Scientist: The target is an LSM domain-containing protein from Bacillales, possibly just one domain of it. The antibody Fv sits against several strands and an adjoining loop.

Target: MGKKGPICKFLKDYIDNEVTVTLYTGQVVSGKLVKIKDGLVVLLEAEIISPFVAESLTIVKCEDIAIVTIQTSDFNDDDDDDDDD

Starting Fv: VH: EVQLQESGPSLVKPSQTLSLTCSVTGDSITSRSWSWIRKFPGNKLEYMGYISALGYAGYHPSLKSRISITRDTSKNQHYLQLSSVTTEDTATYYCANEMGEYWGEGTLVTVSA VL: DIVLTQSPATLSVTPGDSVSLSCRASQSIYMLLHWYQQKSHESPRLLIKYADTLESGIPSRFSGSGSGTDFTLSINSVETEDFGMYFCQQLYTQIHTFGGGTKLEIK

Structure prediction before any mutation:
Amino acid sequence: MGKKGPICKFLKDYIDNEVTVTLYTGQVVSGKLVKIKDGLVVLLEAEIISPFVAESLTIVKCEDIAIVTIQTSDFNDDDDDDDDD
Amino acid sequence: EVQLQESGPSLVKPSQTLSLTCSVTGDSITSRSWSWIRKFPGNKLEYMGYISALGYAGYHPSLKSRISITRDTSKNQHYLQLSSVTTEDTATYYCANEMGEYWGEGTLVTVSA
Amino acid sequence: DIVLTQSPATLSVTPGDSVSLSCRASQSIYMLLHWYQQKSHESPRLLIKYADTLESGIPSRFSGSGSGTDFTLSINSVETEDFGMYFCQQLYTQIHTFGGGTKLEIK
Repeated sequence: MGKKGPICKFLKDYIDNEVTVTLYTGQVVSGKLVKIKDGLVVLLEAEIISPFVAESLTIVKCEDIAIVTIQTSDFNDDDDDDDDD
Repeated sequence: EVQLQESGPSLVKPSQTLSLTCSVTGDSITSRSWSWIRKFPGNKLEYMGYISALGYAGYHPSLKSRISITRDTSKNQHYLQLSSVTTEDTATYYCANEMGEYWGEGTLVTVSA
Repeated sequence: DIVLTQSPATLSVTPGDSVSLSCRASQSIYMLLHWYQQKSHESPRLLIKYADTLESGIPSRFSGSGSGTDFTLSINSVETEDFGMYFCQQLYTQIHTFGGGTKLEIK
């Protein structure tokens, strides 16, 4: 059992977001974050990254993740943020 | 809203090829993977195979010699062909997206002499 | 290949009862299991994703649990519209095989 990282605790708020995870090995996995359970992360990988493979569910151990990049929607000007009103 | 509808003949003779169409509206068939599933008399479901967003197909090993799944992106349709049918292929045939969120209404196909 | 064994084959209950349906995998599939309901003359309806995530629009009386090889679908206080077939499906391999089903029927 490897060291527990806080990354998966952080990721729980980003279910259904597109994420990219970089493992301590340097391997990179991208996809929609669909589940976190039992110290594991499940990504639904888009085929556009691997044209010879159907949509794949990839399991990554939380302890193996070094870096997380969260894909946000298109750039916006925070249209719903009307703090100055 | 994503909607799927199966179409094709309801009666097929033994040894012929069963051909079905899945028409998809509300989403492009190039945006995700799609599956064919059938339900036999006796309430058993069989996952037959899939076609990916890029057009590559995979098949249940028991059907691999008889099955073909293809598509026409201009019509937003995908197709099931099952050759050399027998009465054991009598079933209700469904199309769905691969993750099982959207299903067609199903079409009963009877294989009978 | 992965075999999913559902038990019991038939479960007879009175509306208002709480029930649990079992799905057992022949090898670990982690949490990669979906649950479906299928009523007579209808298409399957996705209830639970990835062992325990409730699908949008599904009543909260449905819940899922388990990981690895042993999975449970629970229905708290069965309603008359809940009778029908229930199937589990594994998504661990590319060919997403189904279990044999459990029929939930009125006692």

Colleague: Structures and outcomes here are all predictions, with nothing measured at the bench. Numbering runs sequentially along each chain. Antibody residues carry VH or VL; the rest are the target's. VL covers hydrophobic strand residues beside Lys35 and Lys37, while VH meets the stretch from Pro51 to Glu55.

Scientist: With the start as the reference, what about VH Leu54Phe + VL Tyr30Arg? VH Leu54 has no steady contact, and VL Tyr30 rests on Leu40 and Ile59.

Colleague: The pair ranks far lower, with no reliable pose. Arginine may suit that hydrophobic patch poorly, but the swaps can't be separated.

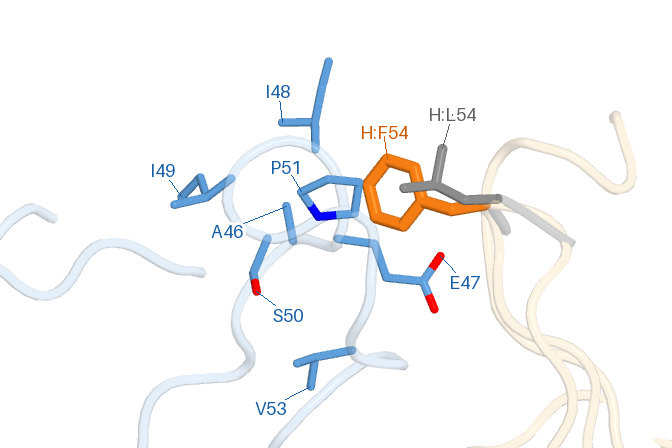
VH Leu54Phe overlaid on the reference pose near Ile48 and Pro51, with the old side chain gray, the new orange and the target blue. Dashes in these pictures mark polar contacts in a single prediction; the description keeps to bonds found in a majority of the models.

Scientist: And VL Leu91Phe + VL Gln94Phe? In CDR-L3, the leucine contacts Leu57 and the glutamine grazes Val53 and Ala54.

Colleague: Predicted binding is much weaker, and the placement becomes uncertain. The rings may be too bulky here.

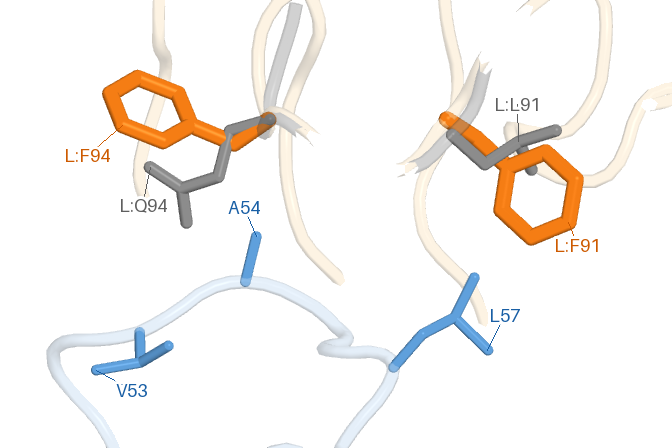
VL Leu91Phe + VL Gln94Phe overlaid on the reference pose by Val53, Ala54 and Leu57.

Scientist: VH Glu98Asn changes a CDR-H3 acid that lies close to Glu55.

Colleague: That is predicted to bind more tightly and becomes the reference. Asparagine only brushes Ala54 and Glu55, so the gain probably comes from removing charge repulsion.

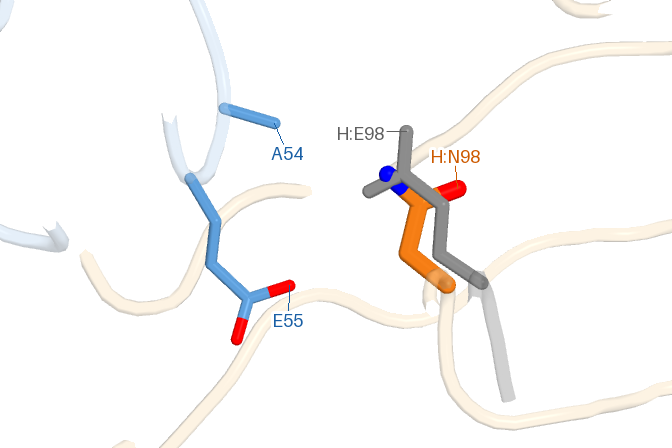
VH Glu98Asn beside Ala54 and Glu55.

Scientist: Take VH Ser52Asp + VL Tyr50Asp. The serine meets Ala54, and the tyrosine lies across Val34, Lys35 and Leu57.

Colleague: The calculation strongly disfavors it and finds no convincing pose. Losing the ring's hydrophobic cover could explain this, as could adding an acid near the Glu55 loop.

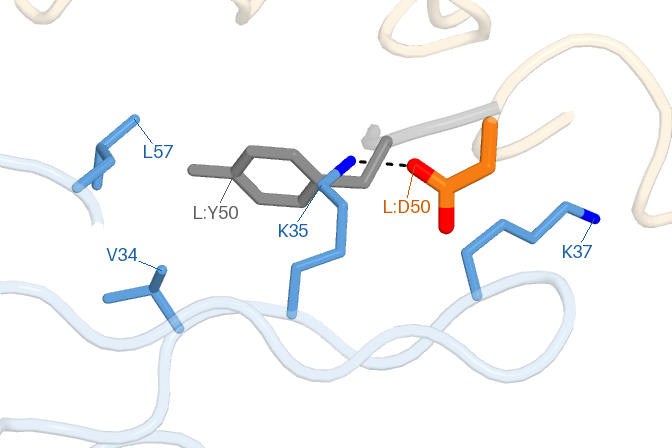
VL Tyr50Asp with Val34, Lys35, Lys37 and Leu57.

Scientist: What of VH Tyr50Phe + VH Tyr56Lys, in CDR-H2? VH Tyr50 contacts Ala54 and hydrogen-bonds to the Phe52 backbone; VH Tyr56 skims Pro51.

Colleague: It ranks lower. Neither replacement holds a steady contact. Phenylalanine lacks the hydrogen-bonding hydroxyl and lysine lacks a ring, so both may contribute.

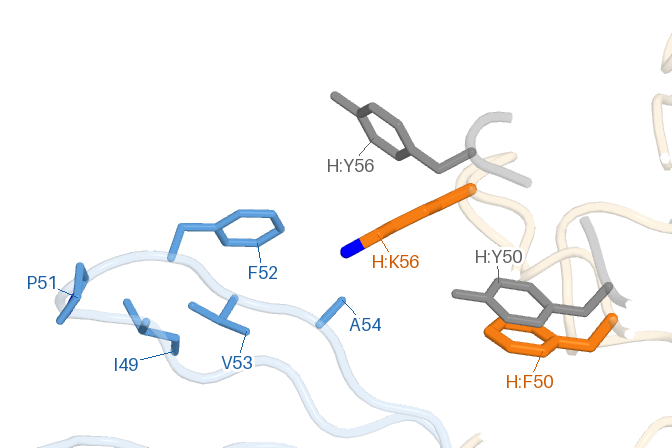
VH Tyr50Phe + VH Tyr56Lys near Pro51, Phe52 and Ala54.

Scientist: Suppose VH Tyr56Asn comes alone, replacing that light touch on Pro51.

Colleague: We'd expect a weaker binder. Asparagine finds no lasting partner, the pose shifts, and VH Ser33 loses Glu55. The ring seems to help seat the loop.

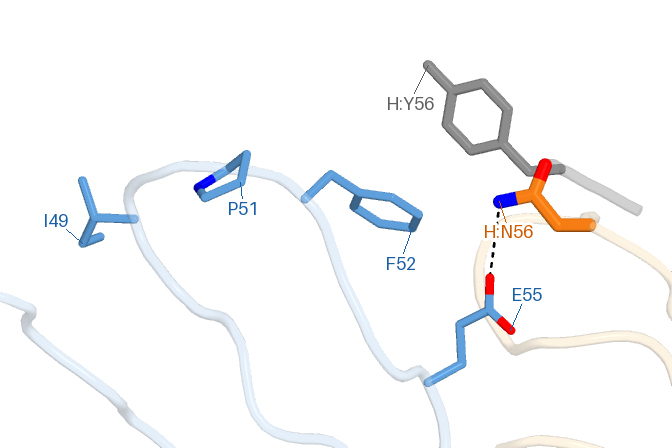
VH Tyr56Asn near Pro51, Phe52 and Glu55.

Scientist: How does VH Asn98Tyr + VL His96Lys fare? The asparagine brushes Ala54 and Glu55; the histidine has no steady contact.

Colleague: The calculation favors it, so both swaps enter the reference. Tyrosine lies against Ala54 and Glu55, and VH Ser33 trades a hydrogen bond to the Glu55 backbone for one to its side chain. The lysine makes no stable contact. That points toward the ring, without isolating it.

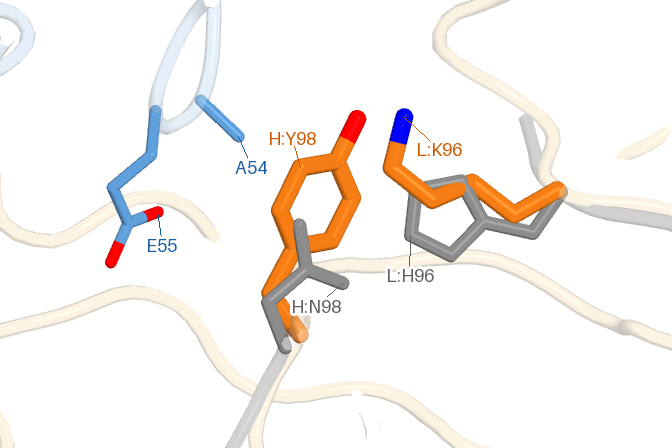
VH Asn98Tyr + VL His96Lys, with Ala54 and Glu55.

Scientist: Now VH Tyr56Asn + VL Met31Asp. The tyrosine currently rests on Pro51 and Phe52, the methionine on Lys37, Leu40 and Val42.

Colleague: This is expected to be a far weaker binder, with no dependable pose. The VH swap already hurt alone, and aspartate probably fits badly against Leu40 and Val42, despite the nearby lysine.

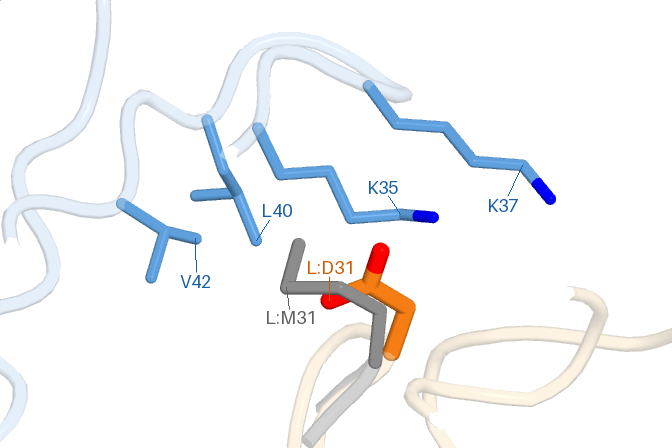
VL Met31Asp among Lys37, Leu40 and Val42.

Scientist: Consider VH Ser33Tyr + VL Leu32Arg. The serine touches Ala54 and hydrogen-bonds to Glu55; the leucine contacts Val42 and Ile59.

Colleague: It ranks much lower, and the docking is unresolved. Tyrosine may crowd the loop, while arginine would bring charge onto a greasy surface.

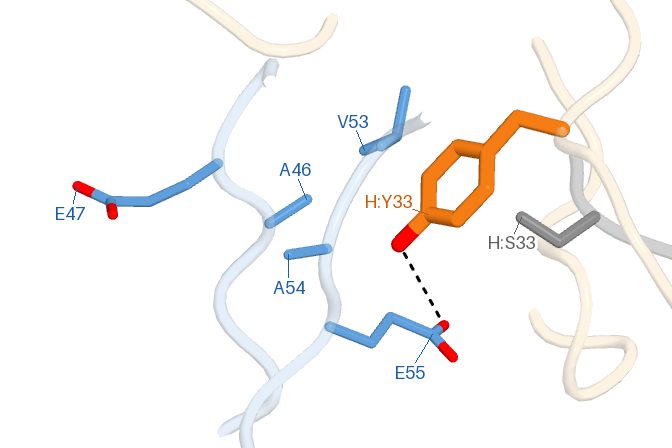
VH Ser33Tyr near Ala54 and Glu55.

Scientist: And VH Tyr98Asp + VH Met99Gln? The ring covers Ala54 and Glu55, and the methionine reaches Leu57.

Colleague: Binding is predicted to weaken. Glutamine contacts Leu44 instead, and aspartate puts negative charge back beside Glu55, probably restoring the repulsion.

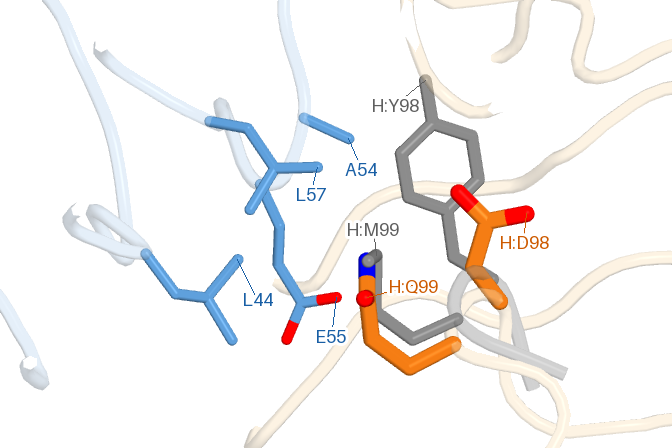
VH Tyr98Asp + VH Met99Gln with Leu44, Ala54, Glu55 and Leu57.

Scientist: What about VH Leu54Trp + VL Met31Trp? The leucine grazes Pro51; the methionine sits against Lys37, Leu40 and Val42.

Colleague: They are heavily disfavored, leaving no trustworthy pose. Tryptophan is hydrophobic but may be too large at either position.

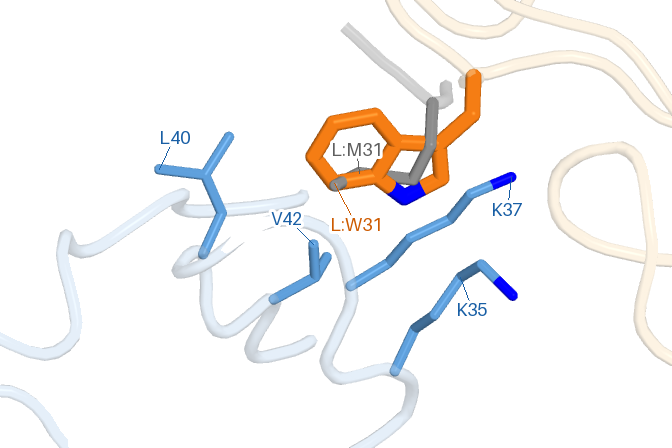
VL Met31Trp by Lys37, Leu40 and Val42.

Scientist: VH Tyr98Trp alone changes the ring lying on Ala54 and Glu55.

Colleague: It is predicted to bind more weakly. Tryptophan keeps those contacts, but VH Ser33 loses a hydrogen bond to Glu55 and VL Leu32 leaves Ile59. The larger ring may disturb the fit.

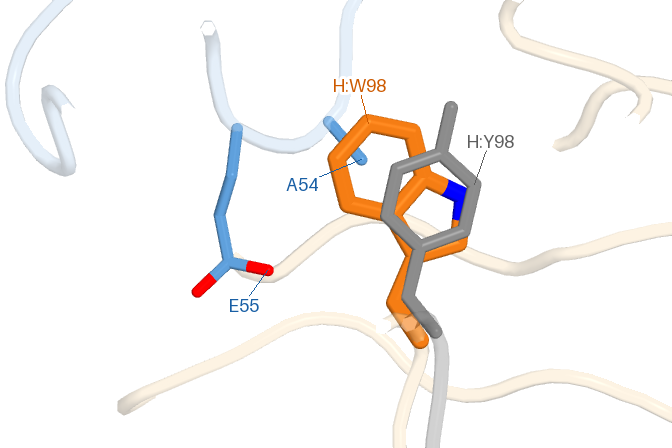
VH Tyr98Trp against Ala54 and Glu55.

Scientist: Then VL Asp52Glu, in CDR-L2, where the aspartate forms salt bridges with Lys35 and Lys37?

Colleague: That ranks far lower. Both bridges survive, and although VL Leu32 loses Ile59, the contacts don't explain so large a drop.

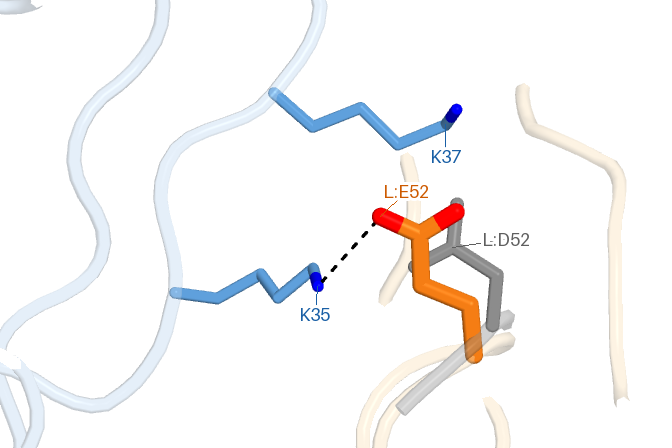
VL Asp52Glu with Lys35 and Lys37.

Scientist: Take VH Ser52Lys + VL Gln94Arg. The serine lightly touches Pro51, Val53 and Ala54; the glutamine contacts Val53.

Colleague: Expect a much weaker binder. Lysine hydrogen-bonds to the Glu55 backbone, but arginine has no steady partner and VH Tyr50 loses Phe52 and Ala54. The long side chains may unseat the loop.

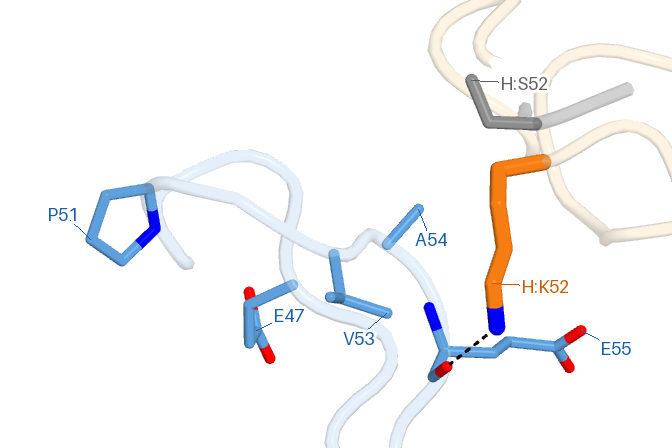
VH Ser52Lys near Pro51, Val53, Ala54 and Glu55.

Scientist: How about VH Tyr50Asp + VL Leu91Gly? The tyrosine holds the Phe52 backbone and Ala54, while the leucine now just grazes Leu57.

Colleague: The calculation strongly disfavors the pair and can't place it reliably. Both swaps remove bulk, probably leaving gaps.

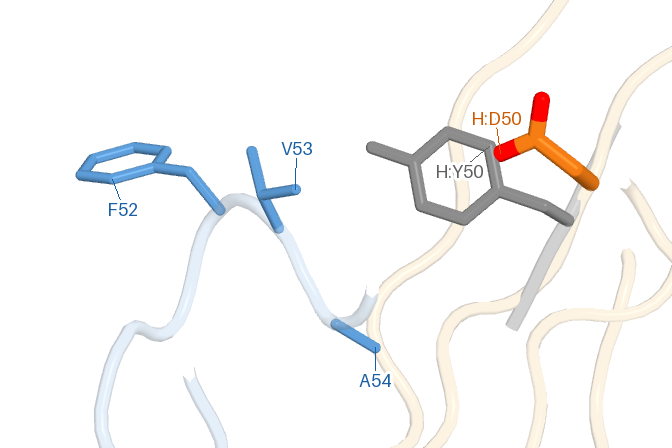
VH Tyr50Asp by Phe52, Val53 and Ala54.

Scientist: And VH Ser52Asn + VL Ala51Asp? The serine skims Pro51, Val53 and Ala54; the alanine has no steady contact.

Colleague: This step ranks higher and becomes the reference. Asparagine nestles against Ile48 and Val53 and hydrogen-bonds to the backbone of Pro51 and Val53. Aspartate forms a salt bridge with Lys37, though VL Ser67 loses its bond to Asp38. An amide suits exposed backbone and an acid suits lysine, so either could account for the gain.

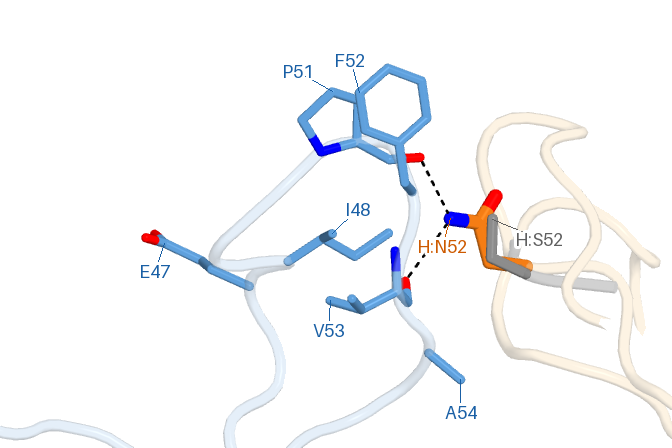
VH Ser52Asn with Ile48, Pro51 and Val53.

Scientist: What does VH Ser33Lys do? That CDR-H1 serine touches Ala54 and bonds to Glu55 through both side chain and backbone.

Colleague: Predicted binding is far weaker. Only the backbone bond remains, no salt bridge forms, and VH Tyr50 loses its hold on the loop. As with tyrosine here, size is the likely problem.

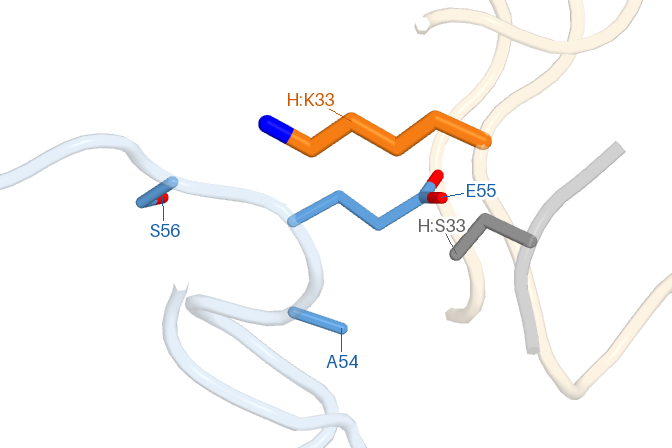
VH Ser33Lys near Ala54, Glu55 and Ser56.

Scientist: Which design is best overall?

Colleague: The one carrying VH Ser52Asn + VH Glu98Tyr + VL Ala51Asp + VL His96Lys. It ranks far above the start, with a confidently predicted interface.

Final Fv: VH: EVQLQESGPSLVKPSQTLSLTCSVTGDSITSRSWSWIRKFPGNKLEYMGYINALGYAGYHPSLKSRISITRDTSKNQHYLQLSSVTTEDTATYYCANYMGEYWGEGTLVTVSA VL: DIVLTQSPATLSVTPGDSVSLSCRASQSIYMLLHWYQQKSHESPRLLIKYDDTLESGIPSRFSGSGSGTDFTLSINSVETEDFGMYFCQQLYTQIKTFGGGTKLEIK

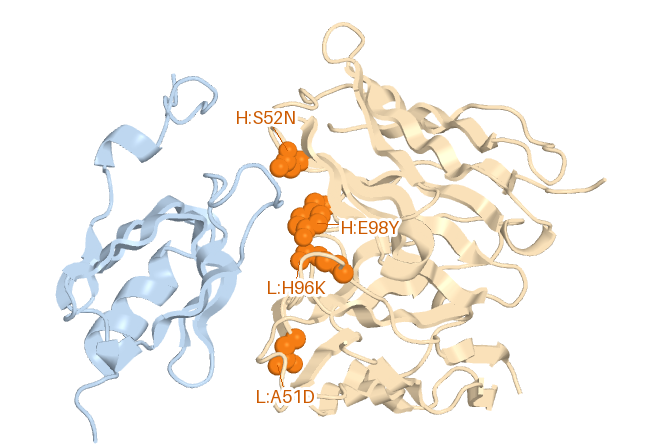
The final complex, target pale blue and binder pale orange, with side chains that differ from the start as orange spheres.

Scientist: So what does this target want?

Colleague: On the strands, the predictions favor hydrophobic cover: VL Tyr30, VL Met31 and VL Leu32 over Leu40, Val42 and Ile59, VL Tyr50 and VL Leu91 at Leu57, and VH Met99 at Leu44. Lys35 and Lys37 suit short acids, as in VL Asp51 and VL Asp52. Along the loop, the favored design has rings at VH Tyr50, VH Tyr56 and VH Tyr98, backbone hydrogen bonds from VH Asn52 and VL Gln94, and small VH Ser33 beside Glu55.

The predictions argue against acids near Glu55, glutamate replacing VL Asp52, and larger residues replacing VH Ser33 or VH Tyr98. Charge or extra bulk on the hydrophobic patch also looks unfavorable, though that evidence comes only from paired swaps.